Sequence changes in a minibinder against an HTH marR-type domain-containing protein

The target was an HTH marR-type domain-containing protein from Alphaproteobacteria.

Target sequence: MARLRQPLTLDEKLCFSLYGASMAVGRTYKPILDRLGLTYPQYLVLSVLWERDGMGIGAIAERLDLEPSTVTPLVKRLEASGFVTRRRNPADERQVTATLTESGRAMSEESACLGTALVSGSGLTMDQLTALNREIRAFRAALAQSMAEMAQDG

Starting binder sequence: MSLSEIFEEAAERVREIAEDDLGVDFDEFERLLIRAFERIAAEAGPDEDPREIFEAVGEEARREYGKINPFMADFLKDFFLAAADDLIEEAEQ

Predicted complex (target, then binder):
Amino acid sequence: MARLRQPLTLDEKLCFSLYGASMAVGRTYKPILDRLGLTYPQYLVLSVLWERDGMGIGAIAERLDLEPSTVTPLVKRLEASGFVTRRRNPADERQVTATLTESGRAMSEESACLGTALVSGSGLTMDQLTALNREIRAFRAALAQSMAEMAQDG
Amino acid sequence: MSLSEIFEEAAERVREIAEDDLGVDFDEFERLLIRAFERIAAEAGPDEDPREIFEAVGEEARREYGKINPFMADFLKDFFLAAADDLIEEAEQ
């Protein structure tokens, strides 16, 4: 039971801690992503396609919890960089799918150094990082559910 | 479409995605784009590829905005360059 009897110190403000952690990961990733020729959101789209290739824009967006209008430009940039091709779905010409090129497929192994950088830079074990990720995902899901319930309360 | 017209329309498309989809205040990134565009476009030669101009503009804005929010800076750059590429392609048709 959280009783906030006094204002939290800066170090106790979870919102600031999450903001700072995101920035620290971004700074850790940037020189590596630059060497790989990727931006962070391009890396996320590729990560989805490495799980399942040949996906439609809508399915990619759903997996990333983004809007299709947000994902479309990311896929276009990946195509311009030679990592994916866009194709009309033969079964439904209104749908566009993204398929990995050989270079896009090979990038999966080259990007493994991003995870290594987090382990070595943080000093945490993989078990600690996994547990941290699980808690962050649960926290995000709970906030999203709470916001959805508030919107329905009108 | 002139280079300036492409820039302005591309920035407007980024504003729509940033504000409507991501809930991000676009004003600071737009300021950085405008500043970069004014300098880089003024320095560009008459035969310089518009795609290279916009790539440089986007990267400069990304670098500066990334000091505040590195992941969002990458999203905004990608949106800008995708929009600029589309508009250049439309103008070439």
């Amino acid at each position: 039971m959280a009783r906030l009897r006094q204002p939290l110190t800066l170090d106790e403000k979870l919102c600031f801690s999450l903001y700072g952690a995101s920035m620290a990961v971004g700074r850790t990733y940037k020189p590596i992503l630059d060497r790989l020729g990727l931006t962070y959101p391009q890396y996320l789209v590729l990560s989805v396609l490495w799980e399942r290739d040949g996906m439609g824009i809508g399915a990619i967006a759903e997996r990333l919890d983004l809007e299709p209008s947000t994902v479309t430009p990311l896929v276009k940039r990946l195509e311009a960089s030679g990592f994916v091709t866009r194709r009309r779905n033969p079964a439904d010409e209104r749908q566009v799918t993204a398929t990995l090129t050989e270079s896009g497929r090979a990038m999966s192994e080259e990007s493994a150094c991003l995870g290594t950088a987090l382990v070595s830079g943080s000093g945490l074990t993989m078990d600690q990082l996994t547990a941290l990720n699980r808690e962050i995902r649960a926290f995000r899901a709970a906030l999203a559910q709470s916001m959805a319930e508030m919107a329905q309360d009108g | 479409m002139s280079l300036s017209e492409i820039f302005e329309e591309a920035a407007e498309r980024v504003r729509e995605i940033a504000e409507d989809d991501l809930g991000v205040d676009f004003d600071e990134f737009e300021r950085l784009l405008i500043r970069a565009f004014e300098r880089i476009a003024a320095e560009a030669g008459p035969d310089e590829d518009p795609r290279e101009i916009f790539e440089a503009v986007g990267e400069e804005a990304r670098r500066e905005y990334g000091k505040i929010n590195p992941f969002m800076a990458d999203f905004l750059k990608d949106f800008f360059l995708a929009a600029a590429d589309d508009l250049i392609e439309e103008a070439e048709q």

All structures and effects on binding were predicted by computation, and none was measured experimentally.

Changing binder helix 4 by Asp78Tyr gave a variant that ranked far lower than the starting design, which remained the current lead. Asp78 had hydrogen-bonded to target Thr39 and Gln42 and rested against Leu74 and Arg77. With tyrosine, no reliable binding arrangement emerged. The bulky ring probably could not reproduce the short side chain's polar contacts.

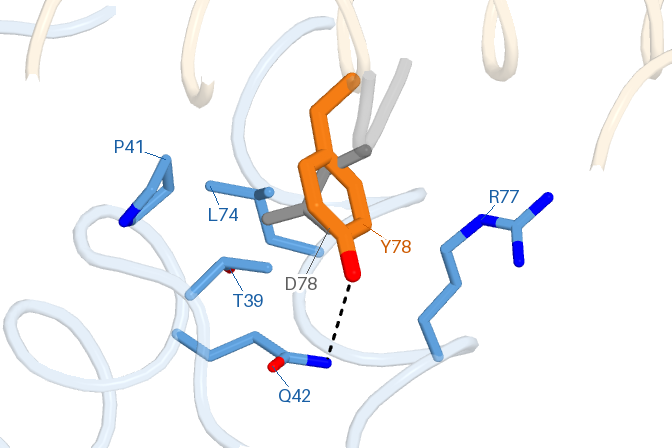
Binder change Asp78Tyr, with the old side chain in gray, the new one in orange, and target Thr39, Pro41, Gln42, Leu74 and Arg77 in blue. Here and below, any dashes link polar atoms that lie close in one sampled model; some don't hold up in repeat predictions, and the text doesn't count them.

Together, Asp21Met, Phe75Ile and Leu81Phe were expected to hurt binding severely. In the lead, Asp21 hydrogen-bonded to target Ser69 and Thr70, Phe75 lay against target Pro41, Leu66 and Leu74, and Leu81 met target Arg77. The variant could not be placed with confidence, so lost hydrogen bonding and altered packing were only possible explanations.

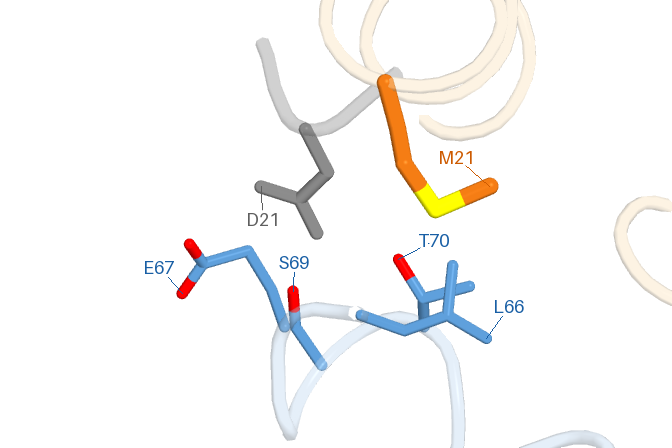
Binder change Asp21Met with target Leu66, Glu67, Ser69 and Thr70.

With Phe71Tyr, Phe79Asn and Asp86Val, the modelled interface deteriorated sharply. Phe71 had contacted target Val25, Gly26 and Tyr40, Phe79 had covered target Thr70, Pro73 and Leu74, and Asp86 had formed a salt bridge with target Lys76. The changes made the packing residues more polar and removed a complementary charge, but the complex was too uncertain to show which mattered.

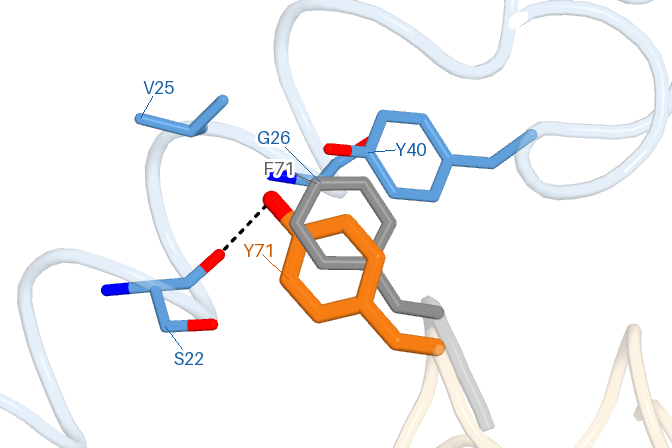
Binder change Phe71Tyr beside target Ser22, Val25, Gly26 and Tyr40.

The single change Phe75Glu ranked far below the current lead. It put a carboxylate where an aromatic ring had met target Pro41, Leu66 and Leu74, and no dependable complex was obtained. This nonpolar patch probably offered little to offset the cost of taking a charge out of water.

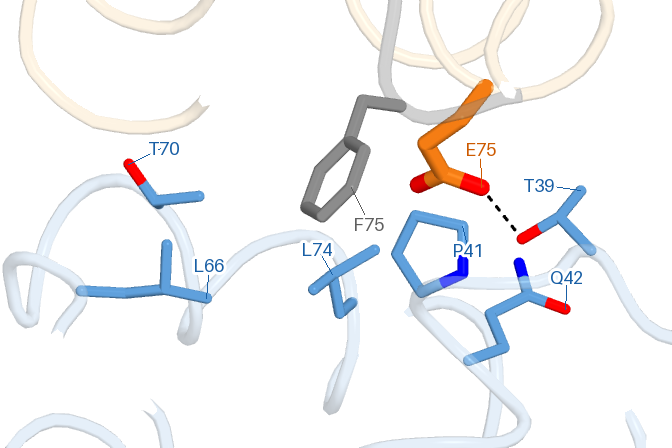
Binder change Phe75Glu among target residues including Pro41, Leu66, Thr70 and Leu74.

A variant combining Arg62Glu, Phe71Ser and Leu81Gln ranked much lower. Glu62 replaced a like-charge pairing with a salt bridge to target Lys30, which also paired with binder Asp74, and Gln81 added a hydrogen bond to target Arg77. However, Ser71 only grazed target Gly26, and binder Phe75 lost contact with target Leu66 and Leu74. The lost aromatic packing plausibly outweighed the polar gains, although the changes were not separated.

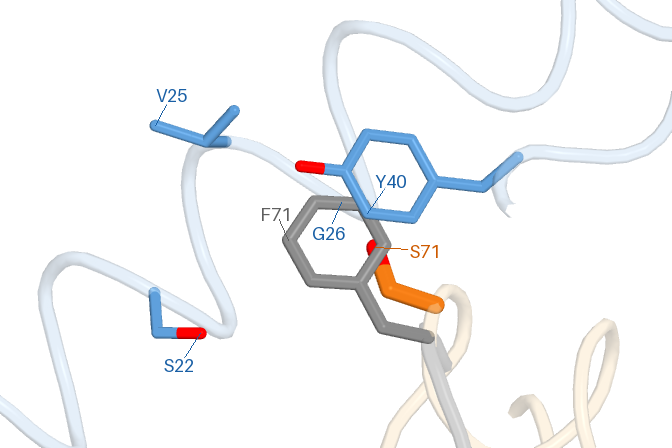
Binder change Phe71Ser with target Ser22, Val25, Gly26 and Tyr40.

On its own, Asp78Gln was expected to hurt binding greatly. Although glutamine can form hydrogen bonds, the variant had no trustworthy placement on the target. Taken with the tyrosine result, this suggested that the site by target Thr39, Gln42 and Arg77 favored aspartate's short reach, its negative charge, or both.

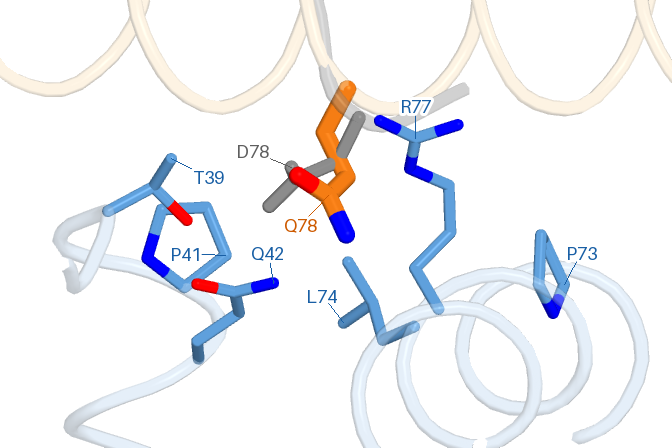
Binder change Asp78Gln near target residues including Thr39, Gln42, Leu74 and Arg77.

Introducing Lys67His, Phe71Asn and Asp85Asn caused the modelled interface to deteriorate severely. Lys67 had made only marginal contact with target Arg27, whereas Phe71 had supplied aromatic packing and Asp85 a salt bridge to target Arg77. Removing the ring or the acidic charge could have contributed, but the new contacts could not be assigned reliably.

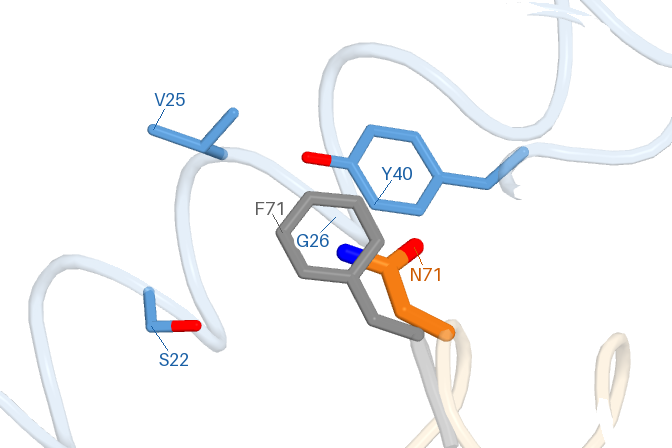
Binder change Phe71Asn alongside target Ser22, Val25, Gly26 and Tyr40.

The variant carrying Asp21Lys, Leu22Val and Phe75Ile ranked far lower. A long basic side chain replaced the hydrogen-bond partner of target Ser69 and Thr70, and a smaller, branched one replaced the ring of binder Phe75. Leu22 had only brushed target Leu66 and Thr70. Without a credible complex, the cause remained unresolved.

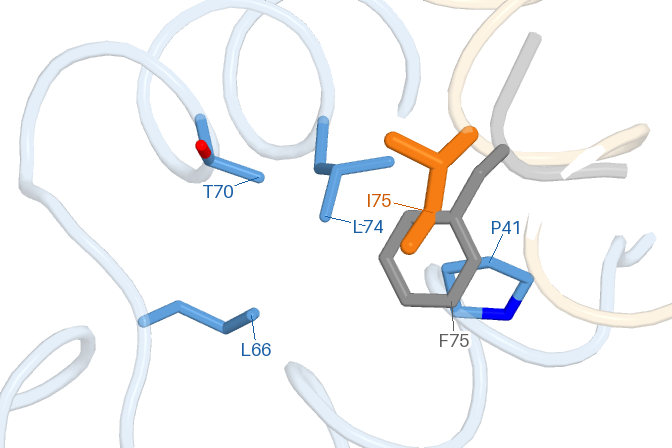
Binder change Phe75Ile with target Pro41, Leu66, Thr70 and Leu74.

Phe71Leu, Asp78Tyr and Leu81Arg were jointly expected to hurt binding substantially. The variant gave up an aromatic ring and put a positive charge at a position that had touched target Arg77, and its binding geometry was uncertain. Asp78Tyr had already been very damaging alone, so little could be inferred about the other changes.

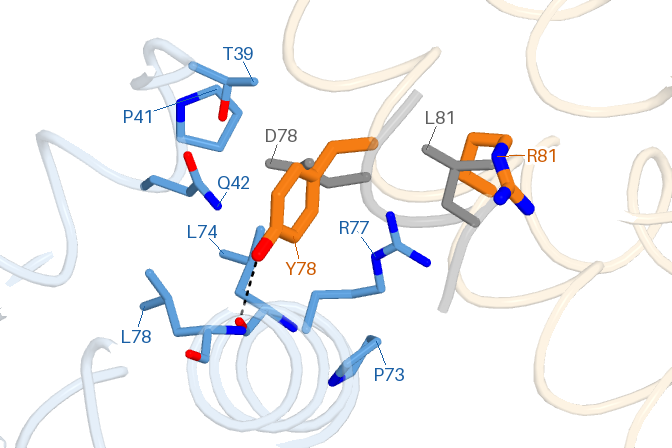
Binder changes Asp78Tyr and Leu81Arg with target residues including Thr39, Gln42, Leu74 and Arg77.

With Asp21Asn, Phe71Ile and Phe79His, the design ranked lower than the current lead. Asn21 kept the hydrogen bonds to target Ser69 and Thr70. Ile71 still met target Gly26 and Tyr40 but no longer Val25, while His79 preserved the old ring's contacts and added a hydrogen bond to the backbone of target Thr70. Reduced packing at binder position 71 or greater polarity at 79 may have been responsible.

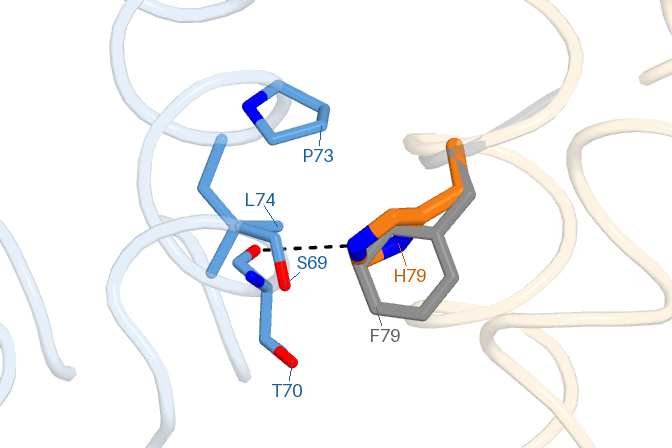
Binder change Phe79His beside target Ser69, Thr70, Pro73 and Leu74.

After the changes Leu22Tyr, Lys67Glu and Phe75Leu, the modelled interface deteriorated greatly. Tyr22 gained a hydrogen bond to target Thr70, while binder Asp21 lost its own bond to that residue and its contact with target Glu67. Leu75 reached target Pro41, Thr70 and Leu74 but not Leu66, and binder Glu67 only skimmed target Tyr19 and Met23. Elsewhere, binder Phe71 gained contact with target Pro41, and binder Pro70 parted from target Gly26. Competition for target Thr70 and loss of the Phe75 ring were both plausible costs.

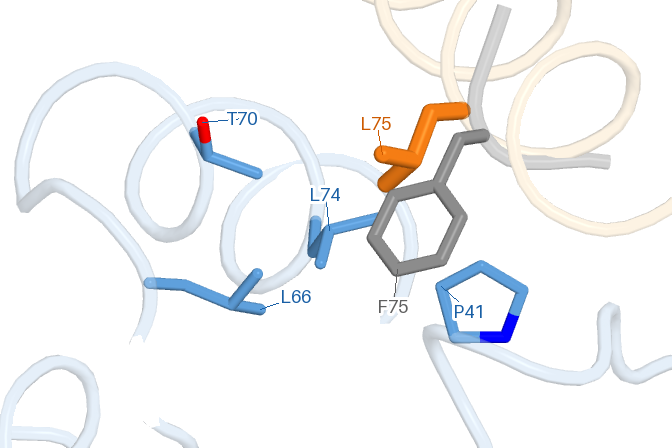
Binder change Phe75Leu with target Pro41, Leu66, Thr70 and Leu74.

Asp21Asn alone ranked higher and became the current lead. This helix 1 residue still hydrogen-bonded to target Ser69 and Thr70 and lay against target Glu67. In addition, binder Arg62 gained a salt bridge to target Asp34, and binder Asp74 gained packing against target Tyr40. A neutral amide of similar size probably eased repulsion from target Glu67 while preserving the hydrogen bonds. The result also pointed to Phe71Ile, Phe79His or both as the liability in the earlier combination.

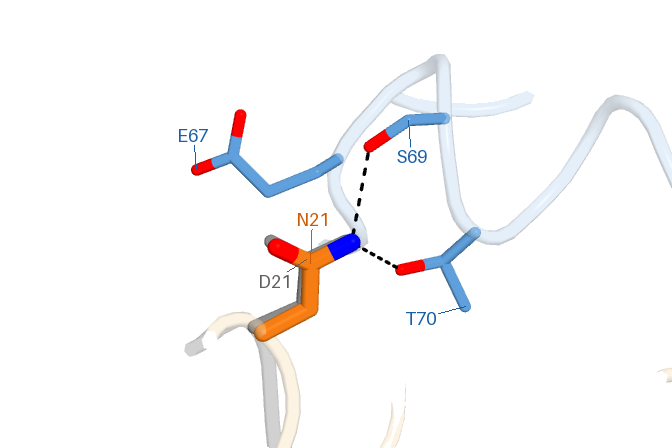
Binder change Asp21Asn near target Glu67, Ser69 and Thr70.

Adding Ile68Leu, Asn69Asp and Met72Ile was expected to help binding, and this variant, retaining Asn21, became the current lead. Before and after, binder residue 68 lightly touched target Tyr19 and Met23, loop residue 69 grazed target Met23, and residue 72 made no consistent target contact. Binder Phe75 gained contact with target Thr70, while binder Asp74 and Phe79 lost packing against target Tyr40 and Leu74, respectively. These contacts did not explain the improvement, and no individual change could be credited.

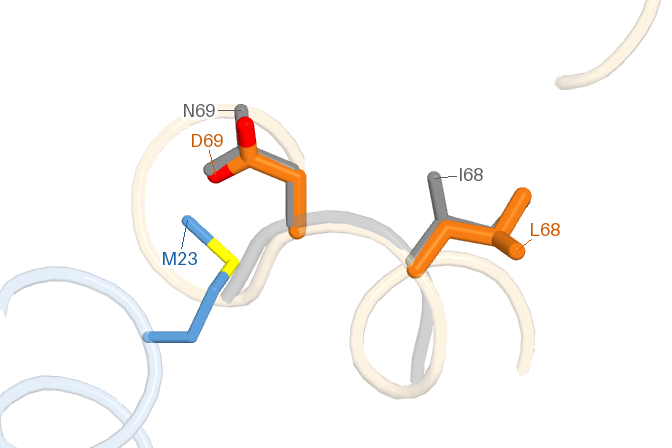
Binder changes Ile68Leu and Asn69Asp with target Met23.

Ala82Trp ranked lower than this new lead and was not retained. Alanine had sat against target Pro73 and Arg77, and tryptophan also reached Lys76. Farther away, binder Arg62 lost its salt bridge to target Asp34, although the like-charge approach of binder Glu59 to that residue also disappeared. The large ring may have shifted the binder unfavorably despite adding local contact.

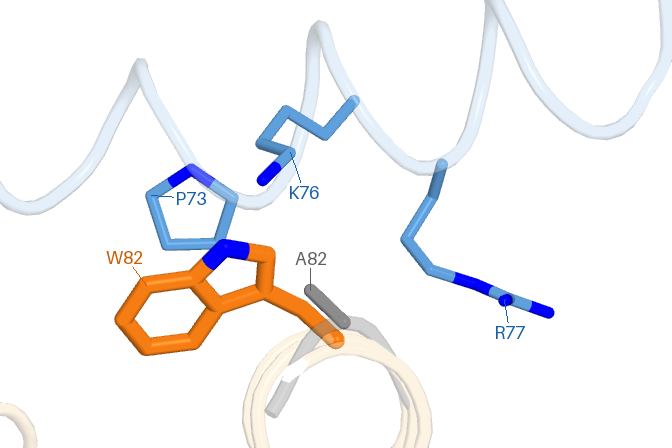
Binder change Ala82Trp beside target Pro73, Lys76 and Arg77.

Combining Ile17His, Leu68Arg and Phe75Val gave a variant that ranked far below the current lead. Ile17 had only brushed target Ser69 and Thr70, and Leu68 was similarly peripheral, whereas Phe75 had engaged target Pro41, Leu66, Thr70 and Leu74. No reliable complex was predicted. Valine was plausibly too small for that patch, though the accompanying changes could also have contributed.

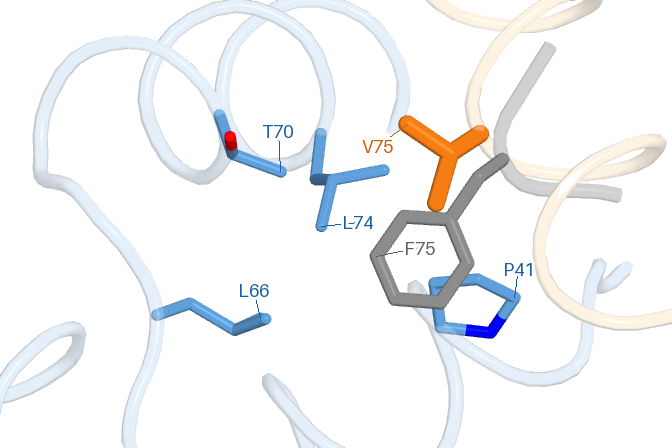
Binder change Phe75Val with target Pro41, Leu66, Thr70 and Leu74.

The best design overall carried Asp21Asn, Ile68Leu, Asn69Asp and Met72Ile. It ranked far higher than the starting design, and its interface was predicted with confidence.

Final binder sequence: MSLSEIFEEAAERVREIAEDNLGVDFDEFERLLIRAFERIAAEAGPDEDPREIFEAVGEEARREYGKLDPFIADFLKDFFLAAADDLIEEAEQ

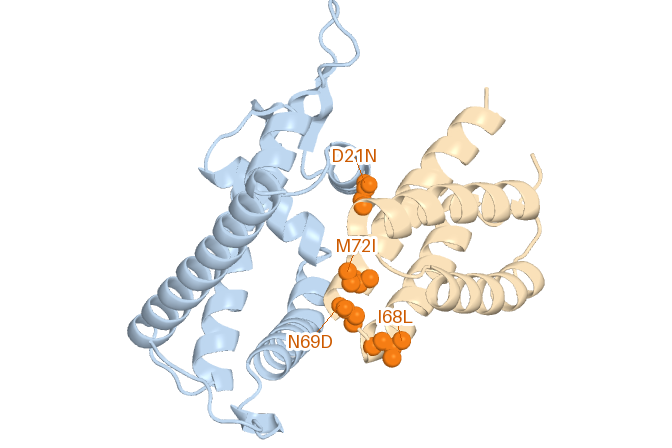
The whole final complex, with the target in pale blue, the binder in pale orange, and side chains that differ from the start as orange spheres.

Overall, the predictions favored an interface carried by binder helix 4, with nonpolar aromatic rings at Phe71 against target Val25, Gly26 and Tyr40, at Phe75 against target Pro41, Leu66, Thr70 and Leu74, and at Phe79 against target Thr70 and Pro73. Every variant replacing one of these rings ranked lower, although only position 75 was changed alone. Single changes supported a short acidic residue at binder position 78 facing target Thr39 and Gln42, a small residue at 82, and a compact, neutral hydrogen-bonding residue at 21 facing target Ser69 and Thr70.

The favored design also kept the hydrogen bond from binder Asp74 to the backbone of target Tyr40, along with salt bridges from binder Glu55 and Asp85 to target Arg77, Asp86 to target Lys76, and Arg62 to target Asp34. Binder Leu68, Asp69 and Ile72 were supported only as a group. The predictions argued against a negative charge at binder position 75, longer neutral side chains at 78, great bulk at 82, and trading aromatic packing for extra polar contacts.